The starting design was an antibody Fv set against a DUF4399 domain-containing protein from Nitrospirota, whose sequence here may represent just one domain. Its heavy chain (HC) made most of the contacts, with the light chain (LC) alongside. The structures and binding effects described here were all predicted by computer, and none was measured.

Target sequence: MHVMGRIGFMGLGIALSGALAGAPVFAEDKSADKPPIEDGSKIMITSPKDGEEVDDSFELKYELTKGSQATHAHVYVDGQYQKGFSGELKGLSKGDHRITVKGATKDHDLVTAAHTITVEVE

Starting design: VH: EVQLVESGGGLVQPGGSLRLSCAASGFPVYKYAMHWVRQAPGKGLEWVASIDLFASLTYYADSVKGRFTISADTSKNTAYLQMNSLRAEDTAVYYCARGGRPYGSVHGFYFLYWGQGTLVTVSS VL: DIQMTQSPSSLSASVGDRVTITCRASQDIRYYLAWYQQKPGKAPKLLIYSTDKLQSGVPSRFSGSRSGTDFTLTISSLQPEDFATYYCQQSDSNGSSTTFGQGTKVEIK

Co-folded model of the target and the binder:
Amino acid sequence: MHVMGRIGFMGLGIALSGALAGAPVFAEDKSADKPPIEDGSKIMITSPKDGEEVDDSFELKYELTKGSQATHAHVYVDGQYQKGFSGELKGLSKGDHRITVKGATKDHDLVTAAHTITVEVE
Amino acid sequence: EVQLVESGGGLVQPGGSLRLSCAASGFPVYKYAMHWVRQAPGKGLEWVASIDLFASLTYYADSVKGRFTISADTSKNTAYLQMNSLRAEDTAVYYCARGGRPYGSVHGFYFLYWGQGTLVTVSS
Amino acid sequence: DIQMTQSPSSLSASVGDRVTITCRASQDIRYYLAWYQQKPGKAPKLLIYSTDKLQSGVPSRFSGSRSGTDFTLTISSLQPEDFATYYCQQSDSNGSSTTFGQGTKVEIK
């Protein structure tokens, strides 16, 4: 029996709160299996910049401008949901990685608001 | 099982508009990047536009930027290319293509599945 | 803007020949290069992605390699079904653009 975690941390600028699920694990985000909801939210990744060279661990900062339904965001690296995200991405292999931050409702349904950058991990 | 079927091509005068459709089956369009690639008669391949709904990314070749708009409708599982201010040099077979990996993977915009193409002719 | 210079523009070869086709990128594109085969009246077919990864169902006589910004498609023993036009494509993971080479037509001698 496989248990898939669906509770994630999100960044709201510098201050975060919520249940901490220990170390991140690779898990499928079932929220991504549904068409996203159009709710007027906006997301902007503020650090790193698109195309930036980074270490295999780095801080990811973003802003969520909430629309009608979004309350937080989910973070994806190369399409892989980052369960337990707490502000830092770790252990990325050398090469290019696509980082997507996507808005989510209180029920963890995804909204269409997203922002994606590419970073080069050295 | 993956299929891409283009439609909406035809003859149009310079300055006119046309909307191409790419009906997808076997996968949901919100999981994969969708692309338009064109080929003028007797010429090579030219990338036109890409959309990744999951990642909220759109990209355009410089030759079409400001004139063409790529979009997709998840309820119809269909990608679109709205072509405005058409020129003779836009005459081509337009192919719809899907990328090889879901969720905007950084392993590049390579085109794994292709439709049959739809011919657009821009002529007086 | 990345230009892909493909050579030769055409070649004539016999069944059984070893064929090589080269693409040169105008700047470093790392491993983000794909090769396609196209027959008249048909859509292109992906042969190789990420420089040297053979797509499922493509015969093992096709291979890709890289030296710096020079990329090579090799057909180790040309077969009758391999007479076609071949394109390279830089498949930049940043997604801001992608470019094809001008193509190489492989004809029967």
């Amino acid at each position: 029996m496989h248990v898939m975690g669906r509770i994630g941390f999100m960044g709201l600028g510098i201050a975060l709160s919520g249940a901490l699920a220990g170390a991140p694990v690779f898990a499928e985000d079932k929220s991504a299996d549904k068409p996203p909801i159009e709710d007027g939210s906006k997301i902007m990744i503020t650090s790193p910049k698109d195309g930036e060279e980074v270490d295999d661990s780095f801080e990811l900062k973003y802003e969520l401008t909430k629309g009608s339904q979004a309350t937080h965001a989910h973070v994806y690296v190369d399409g892989q949901y980052q369960k337990g995200f707490s502000g830092e991405l770790k252990g990325l292999s050398k090469g290019d990685h696509r980082i997507t931050v996507k808005g989510a409702t209180k029920d963890h349904d995804l909204v269409t608001a997203a922002h994606t950058i590419t970073v080069e991990v050295e | 099982e993956v299929q891409l079927v283009e439609s909406g091509g035809g003859l149009v005068q310079p300055g006119g508009s046309l909307r191409l459709s790419c009906a997808a089956s076997g996968f949901p369009v919100y999981k994969y990047a969708m692309h338009w690639v064109r080929q003028a008669p007797g010429k090579g391949l030219e990338w036109v536009a890409s959309i990744d709904l999951f990642a909220s990314l759109t990209y355009y070749a410089d030759s079409v930027k400001g004139r063409f708009t790529i979009s997709a409708d998840t309820s119809k599982n269909t990608a679109y290319l709205q072509m405005n201010s058409l020129r003779a040099e836009d005459t081509a077979v337009y192919y719809c293509a899907r990328g090889g990996r879901p969720y905007g993977s950084v392993h590049g915009f390579y085109f794994l599945y292709w439709g049959q193409g739809t011919l657009v002719t821009v002529s007086s | 803007d990345i230009q892909m210079t493909q050579s030769p523009s055409s070649l004539s070869a016999s069944v059984g020949d070893r064929v090589t086709i080269t693409c040169r990128a105008s700047q470093d594109i790392r491993y983000y290069l794909a090769w396609y085969q196209q027959k008249p009246g048909k859509a292109p077919k992906l042969l190789i992605y990420s420089t040297d990864k053979l797509q499922s169902g493509v015969p093992s006589r096709f291979s890709g390699s890289r030296s710096g910004t020079d990329f090579t498609l090799t057909i180790s023993s040309l077969q009758p079904e391999d007479f076609a036009t071949y394109y390279c494509q830089q498949s930049d993971s940043n997604g801001s653009s992608t470019t094809f080479g001008q193509g190489t037509k492989v004809e029967i001698k």

Residues are numbered sequentially along each chain, not by an antibody scheme. In CDR-H1, HC Y30 lay against the target loop from D33 to P35, and HC K31 formed a salt bridge with target D33. CDR-H2 rested on the target's strands, with HC F54 at Y76 and K102, HC A55 at T116, HC S56 at A114, and HC L57 at R98 and T116. CDR-H3 reached target A32, G79, H97 and R98. LC R30 formed salt bridges with target D96 and E120, while LC Y32, S93 and N94 met target D96, R98 and T118, respectively. Each trial was built on, and compared with, the best design so far, called the template.

Trial 1 combined HC L57E/V106I. HC L57 had packed against target R98 and T116, and HC V106 against target H97 and R98. With both mutations in the binder, predicted affinity held about level, and the template was unchanged. HC E57 kept only the contact with T116, forming no salt bridge to R98 despite its opposite charge, while HC I106 lay against target D96 and R98. The mutations may each have been neutral, or they may have offset one another.

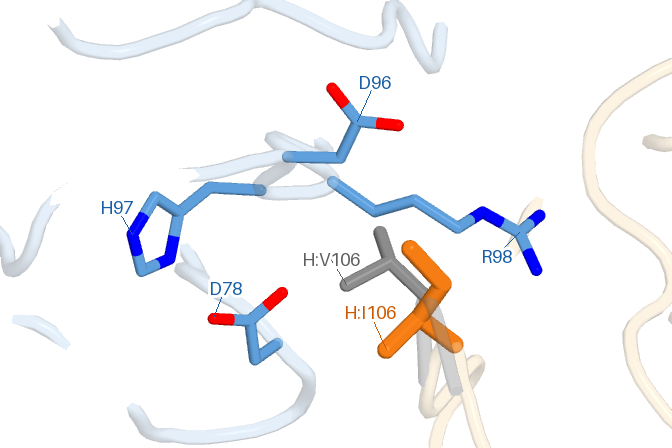
HC V106I is shown with target D78, D96, H97 and R98, with the old side chain in gray, the new one in orange and target residues in blue. Each close-up shows one of several predicted models, with close polar atoms joined by dashes; a bond that most other predictions lack is treated as absent in the text.

Trial 2 made HC L53N, at a CDR-H2 leucine that only grazed target K102. The mutation was predicted to be detrimental to binding and was dropped. The asparagine found no stable partner on the target, and both HC L57 and the backbone of HC G104 lost contact with target R98. These indirect losses suggested that the hydrophobic leucine helped hold the binding loops in position.

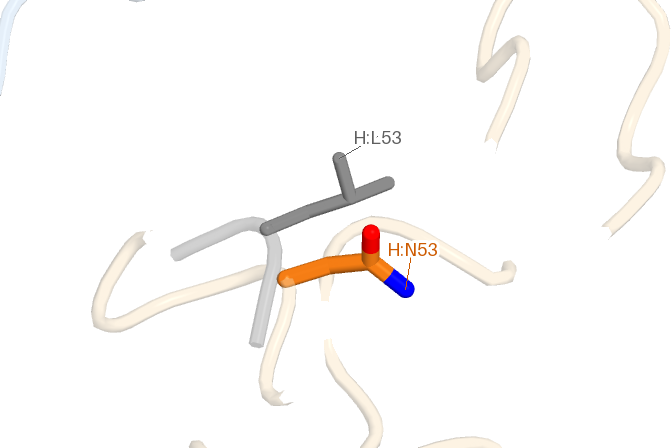
HC L53N is shown, with no target residue near enough to draw.

Trial 3 tested HC Y30A. The tyrosine had packed along target D33, K34 and P35 and hydrogen-bonded to the backbone of D33. The model suggested that alanine left affinity far lower than before, and the mutation was discarded. The variant could not be placed on the target with confidence. A methyl group probably offered too little surface to replace an aromatic ring lying against a proline and the aliphatic stem of a lysine.

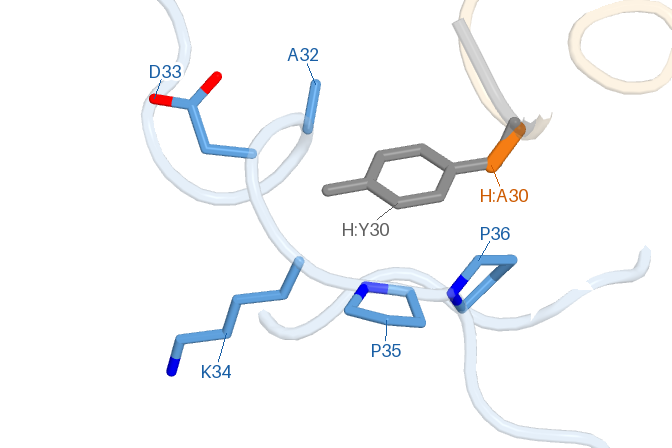
HC Y30A is laid onto the template's pose beside target A32, D33, K34, P35 and P36.

Trial 4 tried HC Y30H, replacing the same tyrosine on the target's D33 to P35 loop. This variant was predicted to bind less tightly than the template and was not kept. Again no reliable pose emerged, although the penalty was smaller than for alanine. Histidine retains a flat ring, but one that is smaller and more polar, so it plausibly supplied only part of the packing.

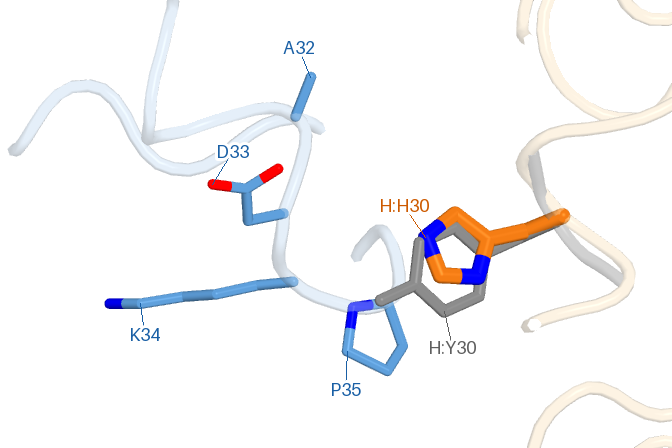
HC Y30H is laid onto the template's pose beside target A32, D33, K34 and P35.

Trial 5 introduced HC A55F. The alanine had sat against target T116 and hydrogen-bonded to it through its own backbone. Swapped into the template, phenylalanine impaired predicted binding and was set aside. Its pose was too uncertain for contacts to be read. A backbone hydrogen bond needs a close approach, and a bulky ring may have kept the loop from reaching the target strand.

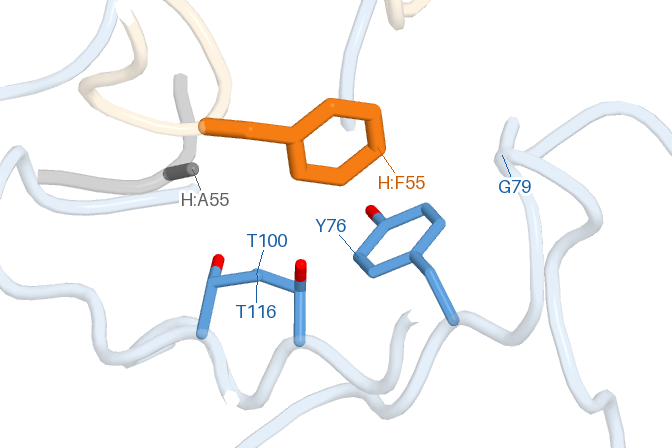
HC A55F is shown with target Y76, G79, T100 and T116.

Trial 6 made HC Y103G in CDR-H3, where the tyrosine had rested on target A32 and G79. When glycine went in, predicted affinity rose, and this variant became the template. The binder shifted on the target, and HC G103 only brushed G79. Its neighbor HC G104 gained a backbone-to-backbone hydrogen bond with target G79, and the backbone of HC S105 took over the bond that HC G104 had made to target R98. Glycine lacks a side chain and allows unusual backbone angles, which probably let the loop settle against the target through its main chain.

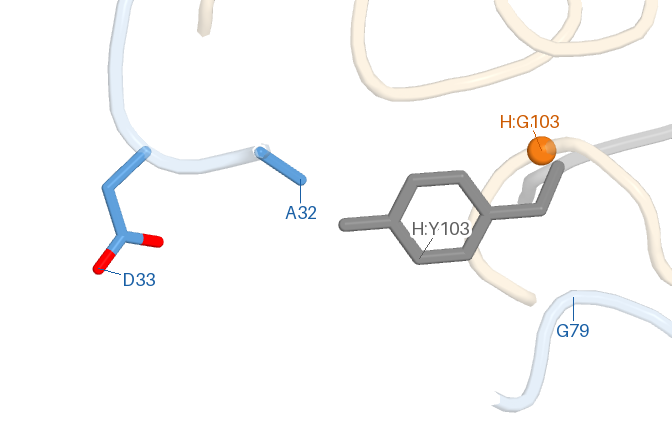
HC Y103G is shown with target A32, D33 and G79.

Trial 7 tested HC Y30W. In the shifted pose, the tyrosine had been packing on target K34, P35 and P36. Tryptophan was predicted to benefit binding and was carried forward with HC Y103G. The pose moved again, and the indole covered the same residues while also reaching target A32. Prolines pack well against aromatic faces, so the broader ring probably suited this loop. That reading also fit alanine and histidine, both of which offered less surface than tyrosine.

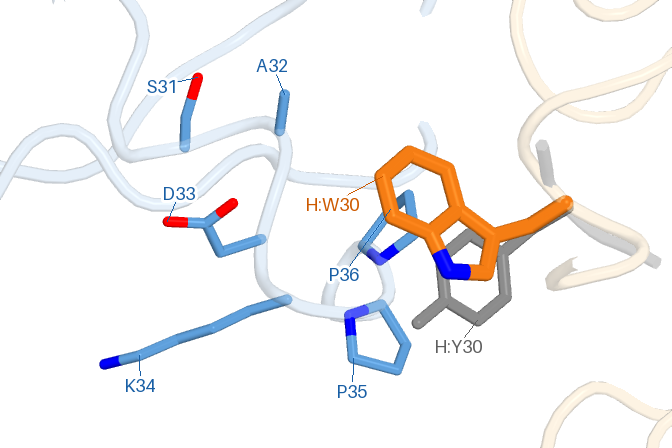
HC Y30W is shown with target S31, A32, D33, K34, P35 and P36.

Trial 8 moved to CDR-L3 with LC D92Y, at an aspartate that had no consistent contact with the target. The model put affinity lower than before, so the aspartate stayed. The tyrosine did not engage the target either, although LC N94 gained packing against target R98. The contacts did not explain the loss.

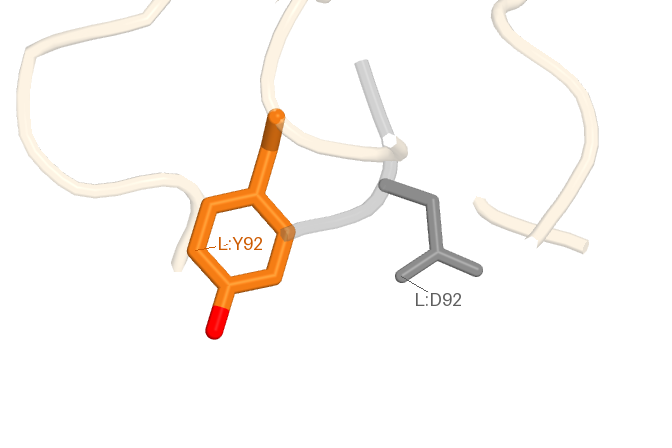
LC D92Y is shown, with no target residue within drawing range.

Trial 9 paired HC T58I/V106I. HC T58, in CDR-H2, had no steady partner on the target, while HC V106 by then lay against target D96 and R98. The double variant was predicted to bind more tightly and became the template, retaining HC Y30W/Y103G. HC I58 still made no regular contact, and HC I106 touched the same residues as the valine had. The extra carbon at HC 106 might have improved the fit, or HC I58 might have steadied CDR-H2. Neither mutation was tested alone, and HC V106I had also been part of the neutral pair in trial 1, so the gain could be credited only to the combination.

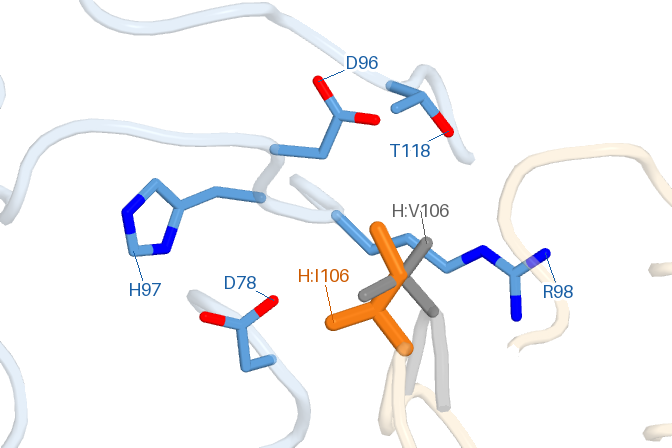
HC V106I is shown with target D78, D96, H97, R98 and T118.

Trial 10 made HC F54N. The phenylalanine had packed against target Y76 and K102, with its backbone hydrogen-bonded to K102. This change severely impaired predicted binding and was rejected. No dependable pose was found. Asparagine could in principle make the same backbone bond, so the likelier cause was the loss of a hydrophobic ring against the target's tyrosine and lysine stem.

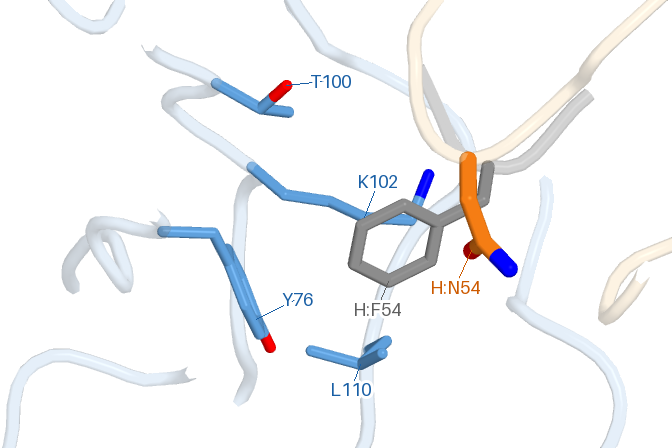
HC F54N is laid onto the template's pose beside target Y76, T100, K102 and L110.

Trial 11 reversed a charge in CDR-H3 with HC R101E, where the arginine had made no lasting target contact. With glutamate in place, predicted affinity stayed about the same, and the template kept its arginine. The glutamate also remained out of contact, while HC K31 gained a hydrogen bond to the backbone of target A32. Charge at this position appeared to matter little.

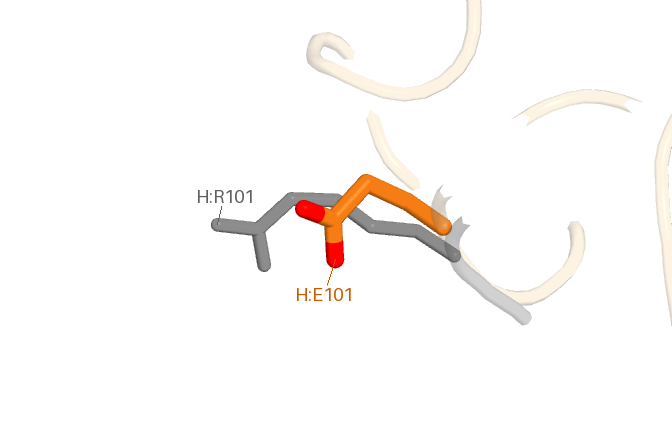
HC R101E is shown, with no target residue close enough to appear.

Trial 12 tested HC S56L, at the serine that packed against target A114. Leucine was predicted to be strongly detrimental and was not adopted. It still touched A114, but the binder's pose changed. A hydrophobic residue can look like a natural partner for alanine, yet here the branched side chain probably needed more room than the interface allowed.

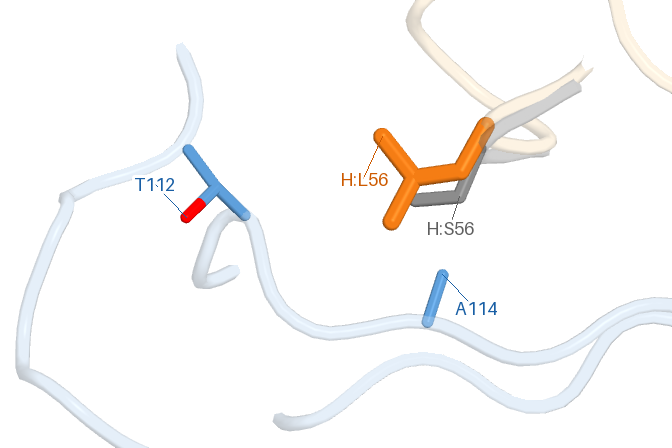
HC S56L is shown with target T112 and A114.

Trial 13 put HC S56Y at the same site opposite target A114. The model indicated a far lower affinity than the template's, and the serine was retained. This variant had no trustworthy pose. As with leucine, crowding was the likely explanation, since a large, rigid ring has few ways to escape a narrow space.

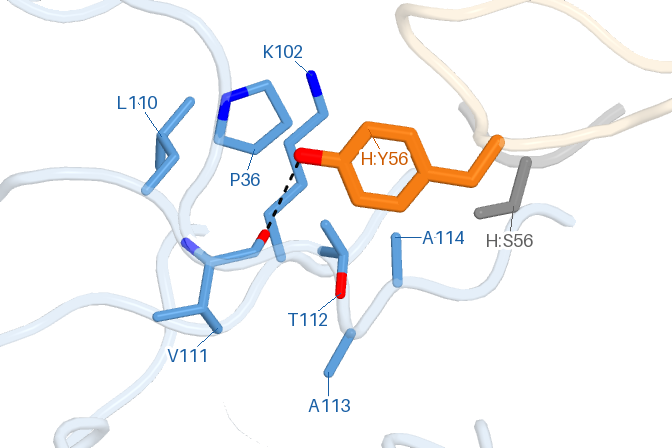
HC S56Y is shown with target P36, K102, L110, V111, T112, A113 and A114.

Trial 14 made HC Y32K in CDR-H1, replacing a tyrosine with no persistent target contact. The variant was expected to bind less tightly than the template and was dropped. The lysine gained no steady contact, though HC S105 picked up a hydrogen bond to the backbone of target D78. The contacts gave no clear reason for the decline, but the ring may have supported the binder's own loops.

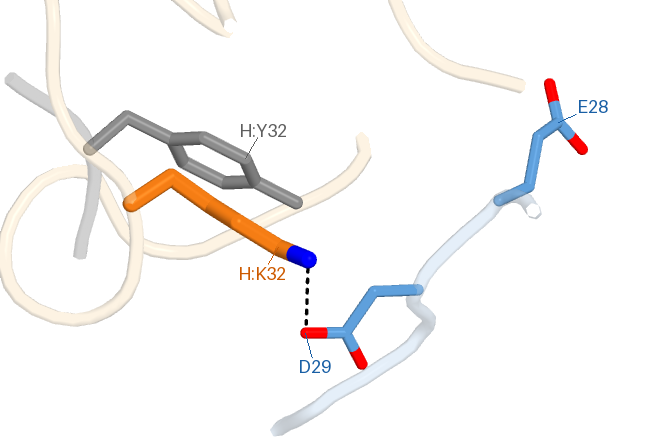
HC Y32K is shown with target E28 and D29.

Trial 15 tried HC S56R, again replacing the serine against target A114. In the template, arginine weakened predicted binding and was not kept, although it cost less than leucine or tyrosine. The pose shifted, with the arginine packing on A114 and hydrogen-bonding to the backbone of target T112. Its flexibility and that bond may have repaid part of the cost of its size. All three replacements were consistent with a site that preferred a small residue.

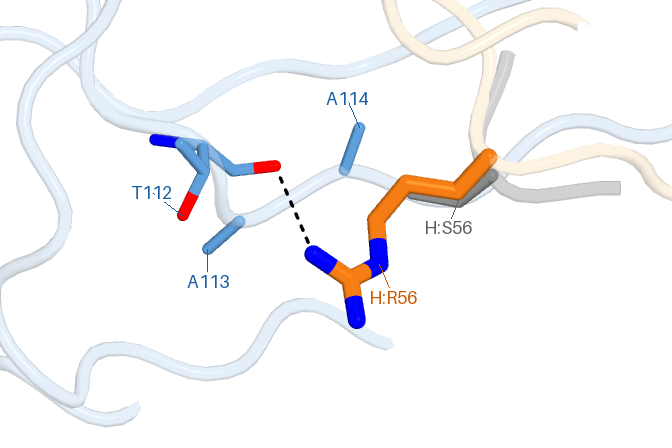
HC S56R is shown with target T112, A113 and A114.

Trial 16 made HC G103R, at the glycine that lightly touched target G79. With arginine there, predicted affinity fell, so the glycine remained. The arginine packed on G79 and hydrogen-bonded to its backbone. HC F54 also gained contact with target L110, HC S105 with target D78, and LC Y32 a hydrogen bond to target D96. However, the backbone bonds from HC G104 to target G79 and from HC S105 to target R98 disappeared, as did the packing of HC L57 on R98. Like the original tyrosine, arginine seemed to prevent the backbone fit that glycine allowed, and the new contacts did not compensate.

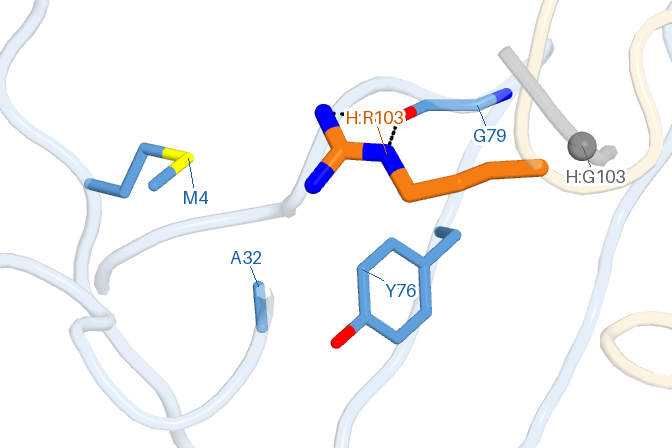
HC G103R is shown with target M4, A32, Y76 and G79.

Trial 17 combined HC Y32Q/F54Y. HC Y32 had no stable target contact, whereas HC F54 packed on target Y76 and K102 and bonded to K102 through its backbone. Together the mutations were predicted to be highly detrimental, and neither was kept. The complex could not be modelled with confidence. The added hydroxyl at HC 54 may have fitted poorly, or the missing ring at HC 32 may have unsettled the loops. Both positions had already proved sensitive, so the loss could not be assigned to either.

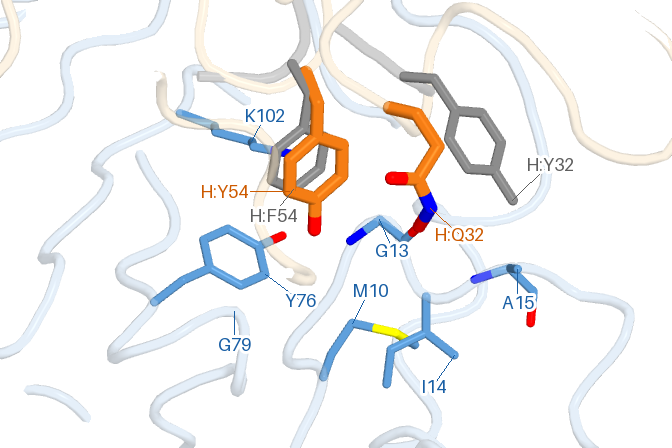
HC Y32Q/F54Y is shown with target M10, G13, I14, A15, Y76, G79 and K102.

The best design overall came from trial 9 and carried HC Y30W/T58I/Y103G/V106I. It was predicted to bind far better than the starting design, with a confidently modelled interface.

Final design: VH: EVQLVESGGGLVQPGGSLRLSCAASGFPVWKYAMHWVRQAPGKGLEWVASIDLFASLIYYADSVKGRFTISADTSKNTAYLQMNSLRAEDTAVYYCARGGRPGGSIHGFYFLYWGQGTLVTVSS VL: DIQMTQSPSSLSASVGDRVTITCRASQDIRYYLAWYQQKPGKAPKLLIYSTDKLQSGVPSRFSGSRSGTDFTLTISSLQPEDFATYYCQQSDSNGSSTTFGQGTKVEIK

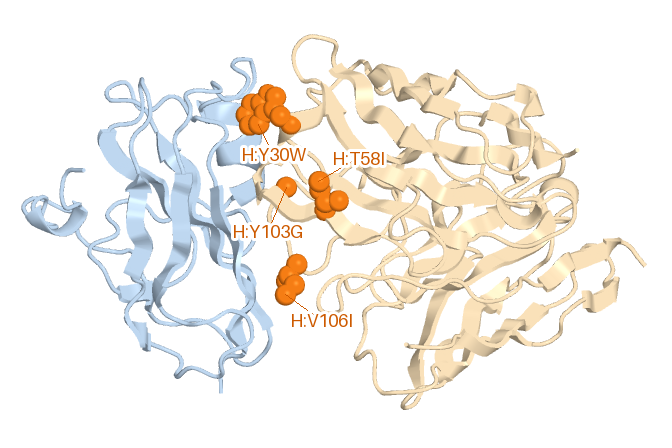
The whole final complex is shown with the target in pale blue, the binder in pale orange and the side chains that differ from the start as orange spheres.

For this target, the predictions favored aromatic side chains at two positions: tryptophan at HC 30, across the target's K34, P35 and P36 loop, and phenylalanine at HC 54, against target Y76 and K102. Next to the latter they favored small residues, with HC A55 close to target T116 and HC S56 close to target A114. In CDR-H3 they favored glycine at HC 103, which apparently let the backbones of HC G104 and S105 bond to target G79 and R98.

Target R98 was a hub of the final interface, packed against by HC L57 and I106 and hydrogen-bonded by HC Y59 and the backbone of LC S93, while LC N94 bonded to nearby target D96. Isoleucines at HC 58 and 106 were favored as a pair. The predictions argued against smaller side chains at HC 30, a small polar residue at HC 54, and bulk at HC 55, 56 or 103. They also favored keeping HC L53, HC Y32 and LC D92, where the substitutions tried lowered predicted affinity even though those residues had little or no contact with the target.